A binder for this site has to satisfy several kinds of chemistry at once: an exposed strand edge with backbone groups to pair, a hydrophobic patch beside it, and helices that mix acidic and basic side chains. The target is a PIN domain nuclease from Slackia, possibly one domain of the full protein.

Target sequence: MRLLLDTNALIDLFGRRQLFFADCERLMLMRLFGDAELWTSAKSYTDVFYVLKKPLGSEAVQRMFSKSMEYLNVCSIDGADIARAASLEWPDFEDCLVSVAAEKIKADYILTRDVRGFSASKIPACSATEFFEEYGRSKGVFYDVEG

Starting binder, 83 residues: MEKRITIKRRDLREALELIEEASEILEDLDELAEEIGGNPEARKEIEELRQEILRAFNERLKEFVRERVKGASSFEIRERLRR

Co-folded model of the target and the binder:
């Protein structure tokens, strides 16, 4: 199963935001167990750097990026992707480009806090919480990280 | 019937740290290969060592998952991690 994290989900993963943190642990366990591949787009890394550089420092953020290559798969973005995203004329070009990346990797879901921003996406979008709820309901499998 | 795949937070953190350590070793090998430059035999030997380290790391990681992840049989874990 391929799960593509949008820019905000990736910021939550790196920034350890409290509300999303439990779902990040479930994603890492699901990946570690071998039931999921975690993906993001190359474009999202530039946005994450812009957001996290000031609070964490350039070197720390770049080290996080280097380490992330061991557990995140990164979809490249090329000129054809730009042309396709532009032709779709979504109100939010950045979300459209993430959706184009999701199609390229044949993602099963886009994980995002802003599901409405992906209403036109061919790849279904949901929050990580909604994903685990639906996965548990449909597959009968739950991932738990215990203190 | 529900199935719960469970790990302690400490064990998940150890797995992530193991992945981080392996990444650092592989980066050090890549830097060494660049420092050696254009010697094809030396670069081939470094790549072979890199592959051996990856194989040993993956085997250690699979063993760690088998030992610390609960809620699946040993057979089921082996089937998911065979790759």
């Amino acid at each position: 199963m391929r799960l593509l994290l949008d820019t905000n989900a990736l910021i939550d993963l790196f920034g350890r935001r409290q509300l999303f943190f439990a779902d990040c642990e479930r994603l890492m366990l699901m990946r570690l167990f071998g039931d999921a591949e975690l993906w993001t787009s190359a474009k999202s890394y530039t946005d994450v750097f812009y957001v996290l550089k000031k609070p964490l420092g350039s070197e720390a953020v770049q080290r996080m990026f280097s380490k992330s290559m061991e557990y995140l798969n990164v979809c490249s973005i090329d000129g054809a992707d730009i042309a396709r995203a532009a032709s779709l004329e979504w109100p939010d070009f950045e979300d459209c480009l993430v959706s184009v990346a999701a199609e390229k990797i044949k993602a099963d879901y886009i994980l995002t806090r802003d599901v409405r921003g992906f209403s036109a996406s061919k790849i279904p979008a949901c929050s990580a919480t909604e994903f685990f709820e639906e996965y548990g309901r449909s597959k009968g499998v739950f991932y738990d990280v215990e203190g | 019937m529900e199935k719960r795949i469970t790990i302690k937070r400490r064990d998940l953190r150890e797995a992530l740290e193991l992945i981080e350590e392996a990444s650092e070793i592989l980066e050090d090998l890549d830097e060494l290969a660049e420092e050696i430059g254009g010697n094809p035999e030396a670069r081939k030997e470094i790549e072979e060592l890199r592959q051996e380290i990856l194989r040993a790391f993956n085997e250690r990681l699979k063993e760690f998952v088998r030992e610390r992840v609960k809620g699946a049989s040993s057979f089921e874990i082996r089937e998911r991690l065979r790759r």

Nothing here is measured; all structures and effects on binding come from a model.

At the start, the binder's strand pairs with target Gly140, Phe142, Asp144 and Glu146, and its first helix runs from target Glu25 and Met28 toward Lys67 and Glu70. Its second and third helices meet target Leu32 and Phe33. Each variant is built on and compared with the reference, the best design so far, and its swaps carry forward only if it becomes the new reference.

Gain, loss or no change from T6H + I19R?

Prediction: Loss. On the binder's strand, Thr6 lies against target Asp144 and Glu146, whereas His6 hydrogen-bonds to Glu146 but leaves Asp144. In the first helix, binder Ile19 only grazes target Arg31 and Glu70, and Arg19 puts a positive charge near Arg31. Repulsion may contribute, though the swaps are not tested separately.

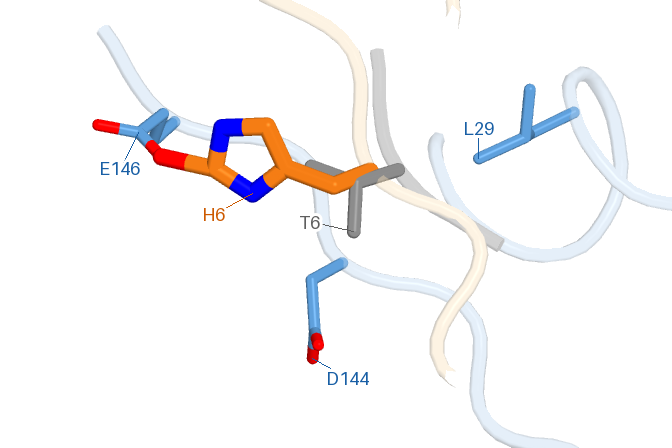
T6H near target Leu29, Asp144 and Glu146, with the old side chain gray, the new one orange and target residues blue. These views use one predicted model apiece and draw its polar contacts as dashes; the discussion ignores those that don't recur across predictions.

What's the binding verdict on T6E + L12Y + A15W + E20Q?

Prediction: Unfavorable, with weaker binding expected. Binder Glu6 sits close to the acidic target residues Asp144 and Glu146, and Gln20 offers target Lys67 a hydrogen bond in place of a salt bridge. In the first helix, Tyr12 retains the leucine's partners, while Trp15 reaches target Met28 as well as Leu32. Poorer charge matching is a plausible cause, but so is the added bulk.

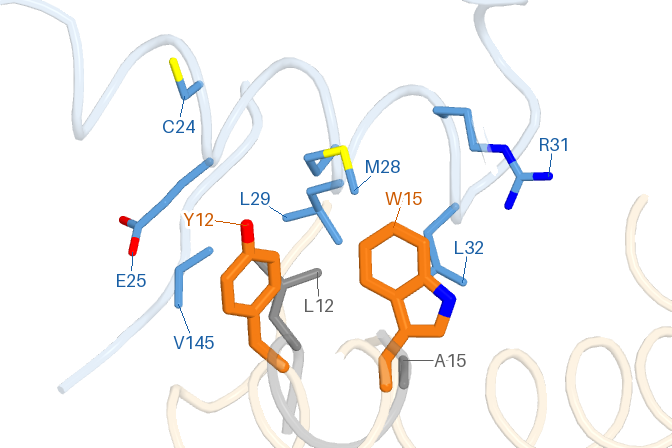
L12Y and A15W among target Glu25, Met28, Leu32 and Val145.

Does I7S hurt the binder's binding?

Prediction: Yes, the modelled harm is large. Binder Ile7 rests against target Leu29 and Val145 while its backbone pairs with Asp144 and Glu146. With serine, the binder cannot be placed reliably. Since serine can make the same backbone bonds, the hydrophobic side chain probably anchors this strand.

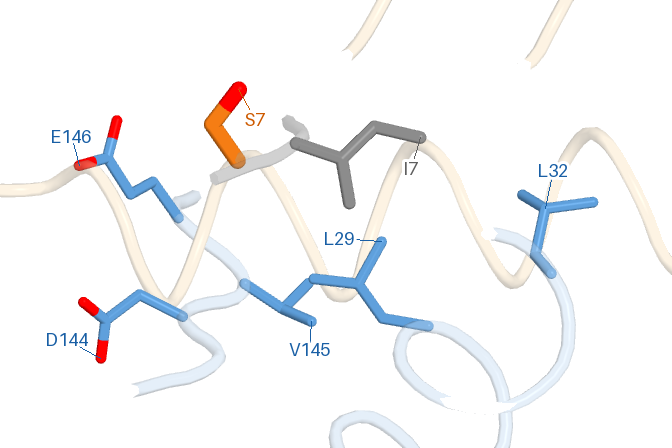
I7S laid onto the reference pose, near target Leu29, Leu32 and Val145.

Does the I5F + S23Y variant hold on to the target more tightly?

Prediction: Seemingly not; its computed grip stays similar. On the binder's strand, Phe5 preserves the isoleucine's backbone bonds and its contacts with target Phe33 and Tyr143, adding Val141. Binder Tyr23 meets target Glu70, as serine does. Both rings seem to fit without a net benefit, and neither carries forward.

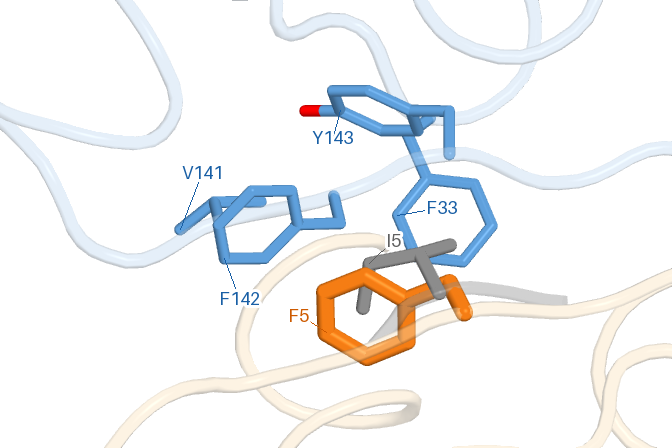
I5F beside target Phe33, Val141, Phe142 and Tyr143.

Might the E24D variant be expected to bind the target more poorly?

Prediction: No; similar binding is expected. Glu24, in the binder's first helix, has no steady partner, and the shorter Asp24 merely brushes target Lys67. Keeping the charge at such a loosely engaged position appears to change little. The reference stands.

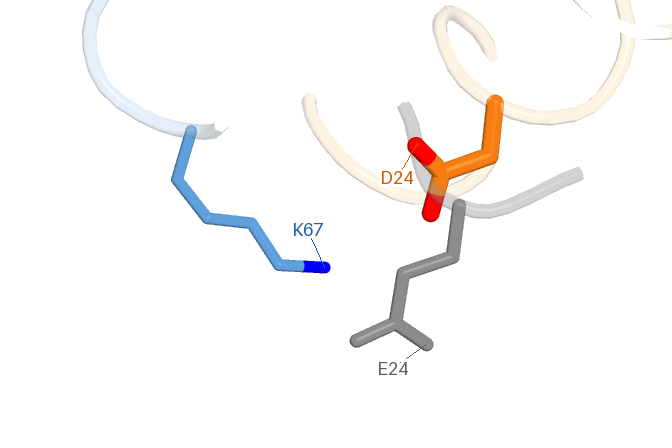
E24D near target Lys67.

Give me a call on R4Q + R13K + A15K + E27P: keep, cut, or indifferent?

Prediction: Cut; modelled binding worsens sharply, and no dependable complex emerges. The swaps remove the charge that binder Arg4 pairs with target Asp144 and put a lysine where Ala15 meets target Leu32. Binder positions 13 and 27 have no steady target contacts, but Pro27 could disrupt the first helix. The blame cannot be apportioned.

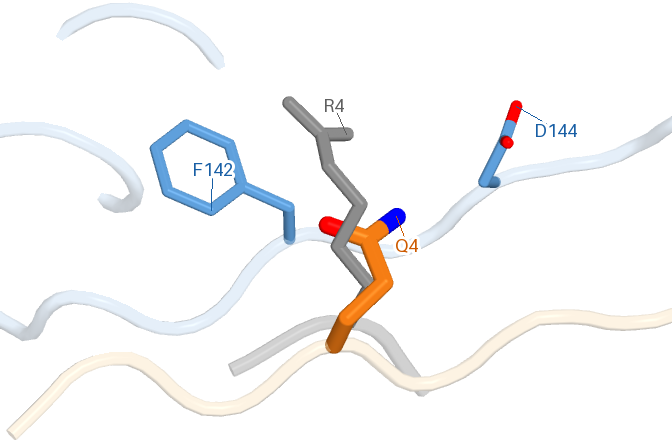
R4Q beside target Phe142 and Asp144.

Gain, loss or no change from K8Y + L12A?

Prediction: A large loss, with the binder's placement left uncertain. Binder Leu12 nestles against target Glu25, Met28 and Val145, while Lys8, on the strand, only skims target Val145 and Glu146. Removing the leucine's nonpolar bulk seems the likelier cause, although Tyr8 may contribute.

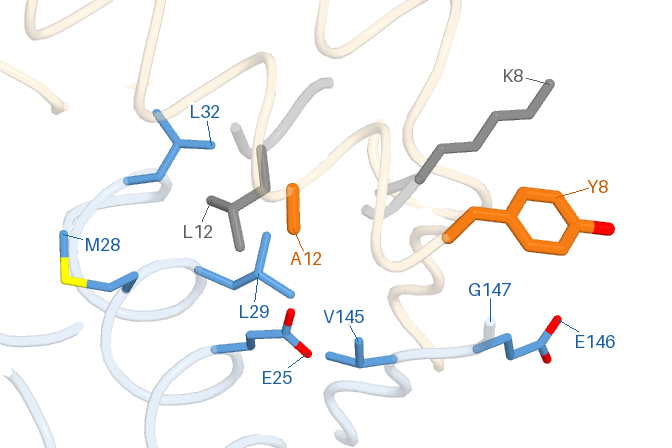
L12A and K8Y near target Glu25, Met28, Val145 and Glu146.

What's the binding verdict on E27V?

Prediction: Favorable, with stronger binding expected. Binder Glu27 has no steady partner, but Val27 settles against target Ser66 and Lys67. Its neighbours in the first helix engage too: Ser23 with target Lys67, Leu26 with target Glu70, and Asp28 in a salt bridge with target Arg63. Binder Arg80 loses its bridge to target Asp35. A compact nonpolar side chain may let the helices sit closer. This variant becomes the reference.

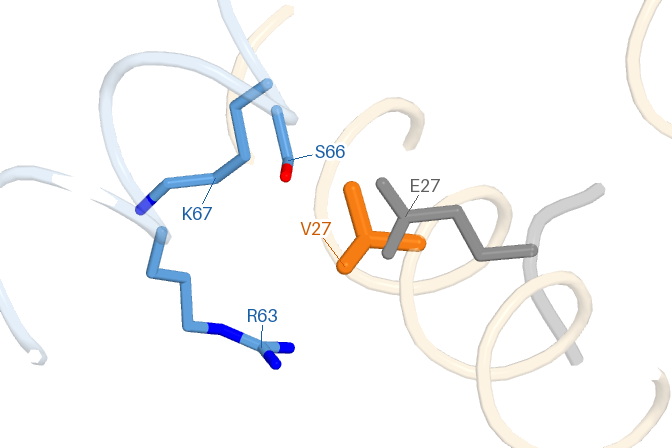
E27V beside target Arg63, Ser66 and Lys67.

Does I7E + R13G + E24A + S74N hurt binding?

Prediction: Yes, severely in the model, which finds no trustworthy arrangement. Binder Glu7 brings charge to a hydrophobic position, and Ala24 cannot form the salt bridges that Glu24 now makes with target Arg63 and Lys67. Binder Arg13 and Ser74 have no steady partners, though glycine may loosen the first helix. The result echoes I7S without isolating position 7.

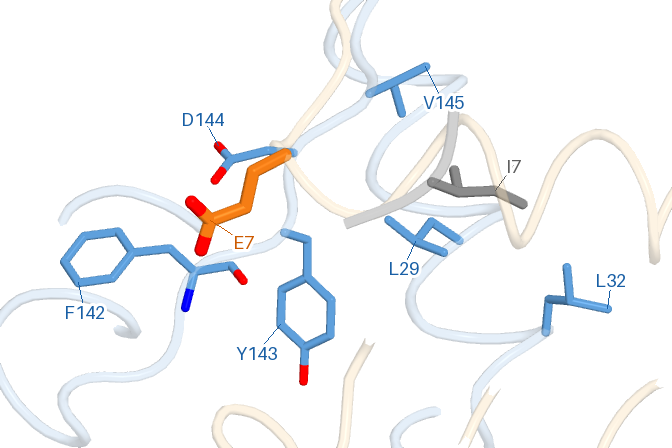
I7E laid onto the reference pose, near target Leu29, Leu32 and Val145.

Does the E2K + E24Y + V65Y + A72K variant hold on more tightly?

Prediction: Seemingly not; its computed grip loosens greatly. Binder Tyr24 forfeits the bridges to target Arg63 and Lys67, and nearby Ser23 and Leu26 lose contacts, which may explain the decline. In the second helix, Tyr65 adds contact with target Phe33 and a hydrogen bond to the backbone of target Leu32. Binder Lys2 still meets target Phe142, and position 72 remains at the fringe of target Phe33.

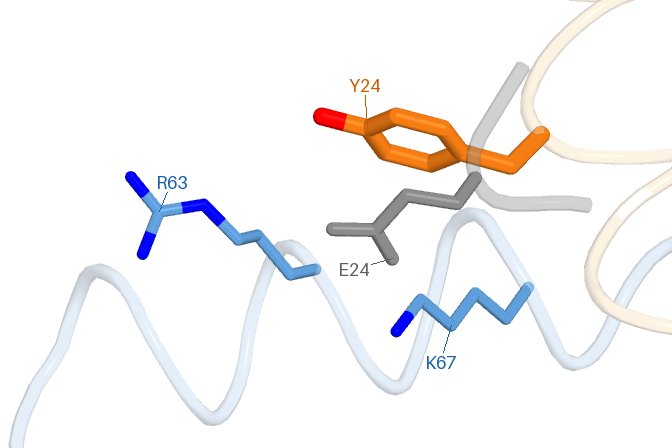
E24Y near target Arg63 and Lys67.

Might the S23E variant be expected to bind more poorly?

Prediction: Yes, poorer binding is expected. Binder Ser23 touches target Lys67 and Glu70, but Glu23 retains only Glu70. The binder shifts, bringing its Glu20 near that same acid and losing contacts from Ile7, Leu26 and Val27. Because the earlier variant with Tyr23 is tolerated, charge repulsion is a likelier explanation than size.

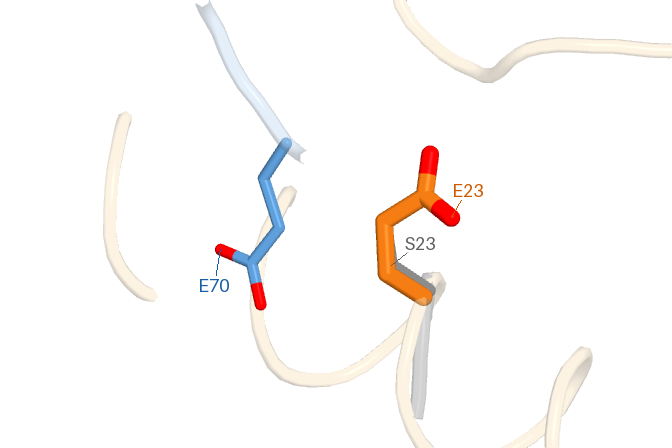
S23E near target Glu70, with the old binder laid onto the new pose.

Keep, cut, or indifferent: what's the call on E24D + L54R?

Prediction: Keep; modelled binding improves. Binder Asp24 preserves the bridges to target Arg63 and Lys67. In the second helix, Leu54 has no steady partner, whereas Arg54 forms a salt bridge with target Glu70. Binder Asp30 also no longer sits close to that acid. The new charge pair is the likelier source of the gain, though E24D is tested alone only on an earlier reference. Both swaps enter the reference.

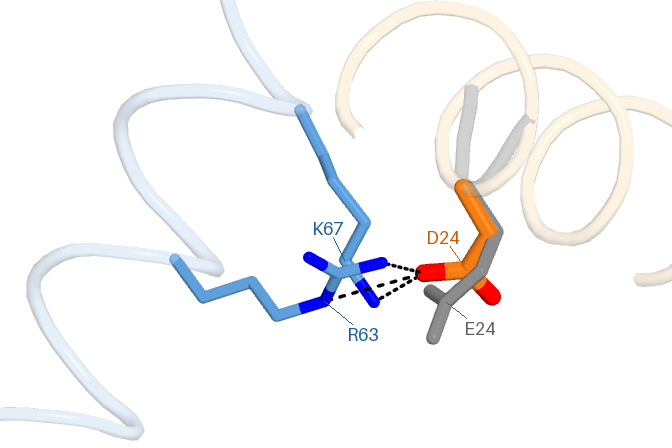
E24D beside target Arg63 and Lys67.

Gain, loss or no change from I5F + R54Y?

Prediction: Loss. Binder Tyr54 hardly reaches target Glu70, and the salt bridge disappears. Binder Phe5 maintains the strand pairing but trades target Leu29 for Val141. Since I5F appears earlier in a neutral variant, the missing bridge is the stronger suspect.

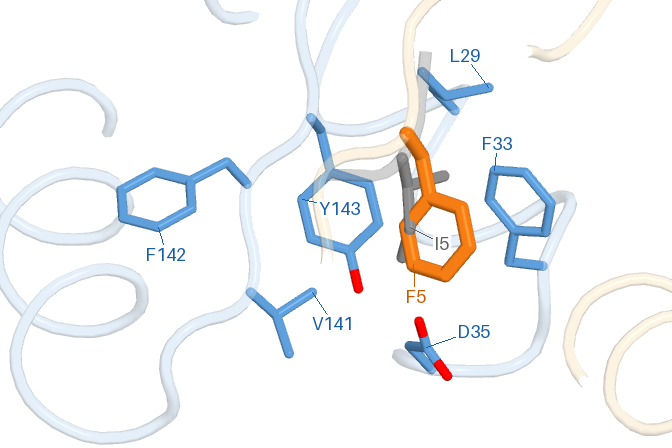
I5F among target Leu29, Phe33, Val141 and Tyr143.

What's the binding verdict on D24Y?

Prediction: Unfavorable, with weaker binding expected. Binder Asp24 bridges to target Arg63 and Lys67, while tyrosine makes only glancing contact with Arg63. Binder Leu26 also parts from target Glu70, and Val27 from target Ser66 and Lys67. This lone swap suggests that an acid here holds the surrounding stretch of helix against the target.

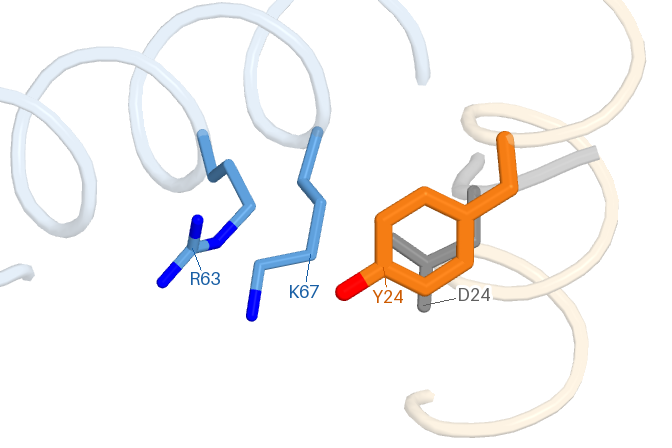
D24Y near target Arg63 and Lys67.

Does R4F + V65G hurt binding?

Prediction: Yes, computed binding falls steeply. Binder Phe4 still lies against target Phe142 but cannot replace the arginine's bridge to Asp144. Binder Gly65 gives up the contact with target Leu32 and may destabilize the second helix. The bridge from binder Asp24 to target Lys67 goes too. Either swap, or both, could be responsible.

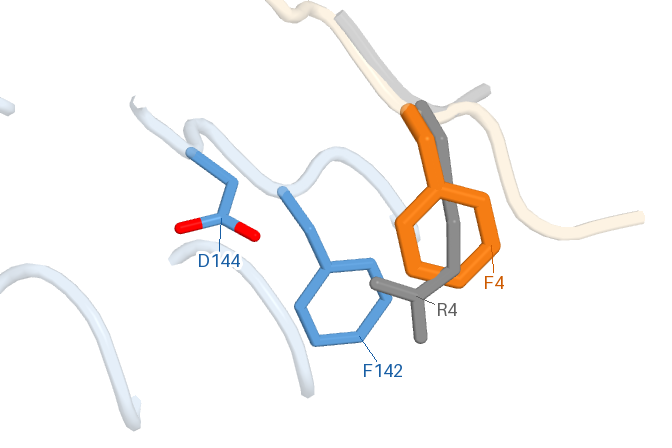
R4F beside target Phe142 and Asp144.

Does the I5P + L81F variant hold on more tightly?

Prediction: Seemingly not; its modelled grip is far looser. Proline has no backbone NH to donate, and binder Pro5 loses the backbone bond to target Phe142, along with the contact to Leu29. In the third helix, Phe81 just grazes target Leu32, where leucine has no steady contact. Interrupted strand pairing is the more plausible cause.

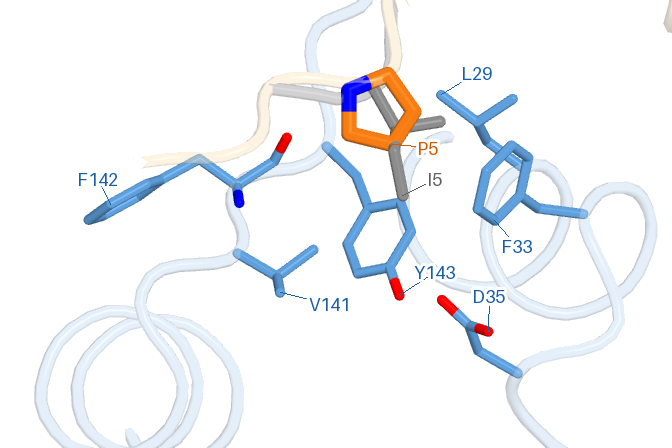
I5P among target Phe33, Val141, Phe142 and Tyr143.

Might the K3L + K8P + I19L + V69A variant be expected to bind more poorly?

Prediction: No; it is expected to bind better. Binder Leu3 keeps the backbone bonds to target Gly140 and Phe142 but drops the lysine's contact with Phe33. Binder Pro8 stays peripheral, Leu19 still meets target Tyr71, and Ala69, in a loop, retains target Phe33 while losing Leu29. Binder Arg9 and Arg66 gain hydrogen bonds to the backbones of target Gly147 and Phe33, respectively, and binder Leu12 reaches target Leu29. The swapped residues' own contacts do not explain the gain. All four swaps carry forward.

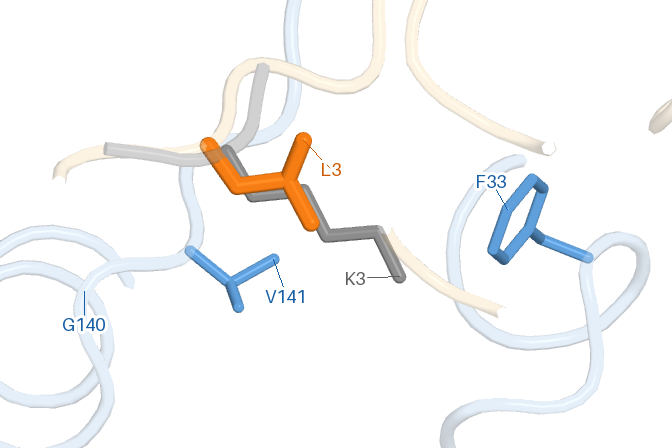
K3L near target Phe33, Gly140 and Val141.

This last variant is the best overall and is predicted to be far better than the start. It carries K3L + K8P + I19L + E24D + E27V + L54R + V69A.

Final sequence: MELRITIPRRDLREALELLEEASDILVDLDELAEEIGGNPEARKEIEELRQEIRRAFNERLKEFVRERAKGASSFEIRERLRR

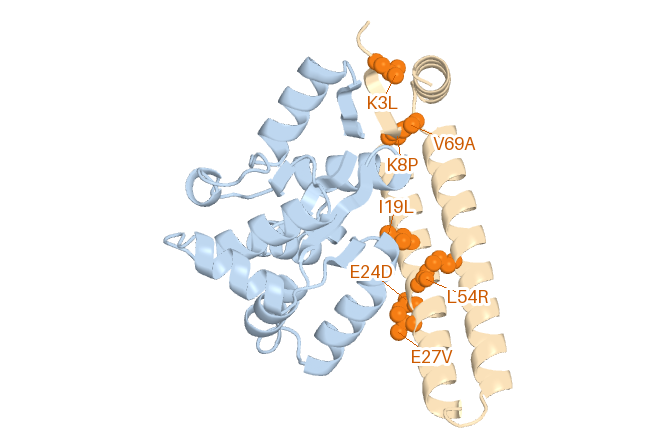
The final complex, with the target pale blue, the binder pale orange and side chains that differ from the start as orange spheres.

The predictions favor a binder strand that pairs with the target from Gly140 to Glu146. Its side chains should be hydrophobic at positions 5 and 7, facing target Phe33, Tyr143, Leu29 and Val145, with arginine at position 4 for target Asp144. Binder Leu12 and Val65 extend the nonpolar surface, although their value, like that of Arg4, is inferred from combined swaps. Along the charged target helix, the favored set is a compact nonpolar residue at binder position 27, an acid at 24 for target Arg63 and Lys67, and arginine at 54 for target Glu70.

They disfavor a polar residue at binder position 7, tyrosine at 24 and an acid at 23. Less directly, they argue against shrinking positions 12 or 65, an acid at 6 and a positive charge at 19. Proline appears acceptable at binder position 8, but is best avoided at 5, where the backbone donates a hydrogen bond to the target.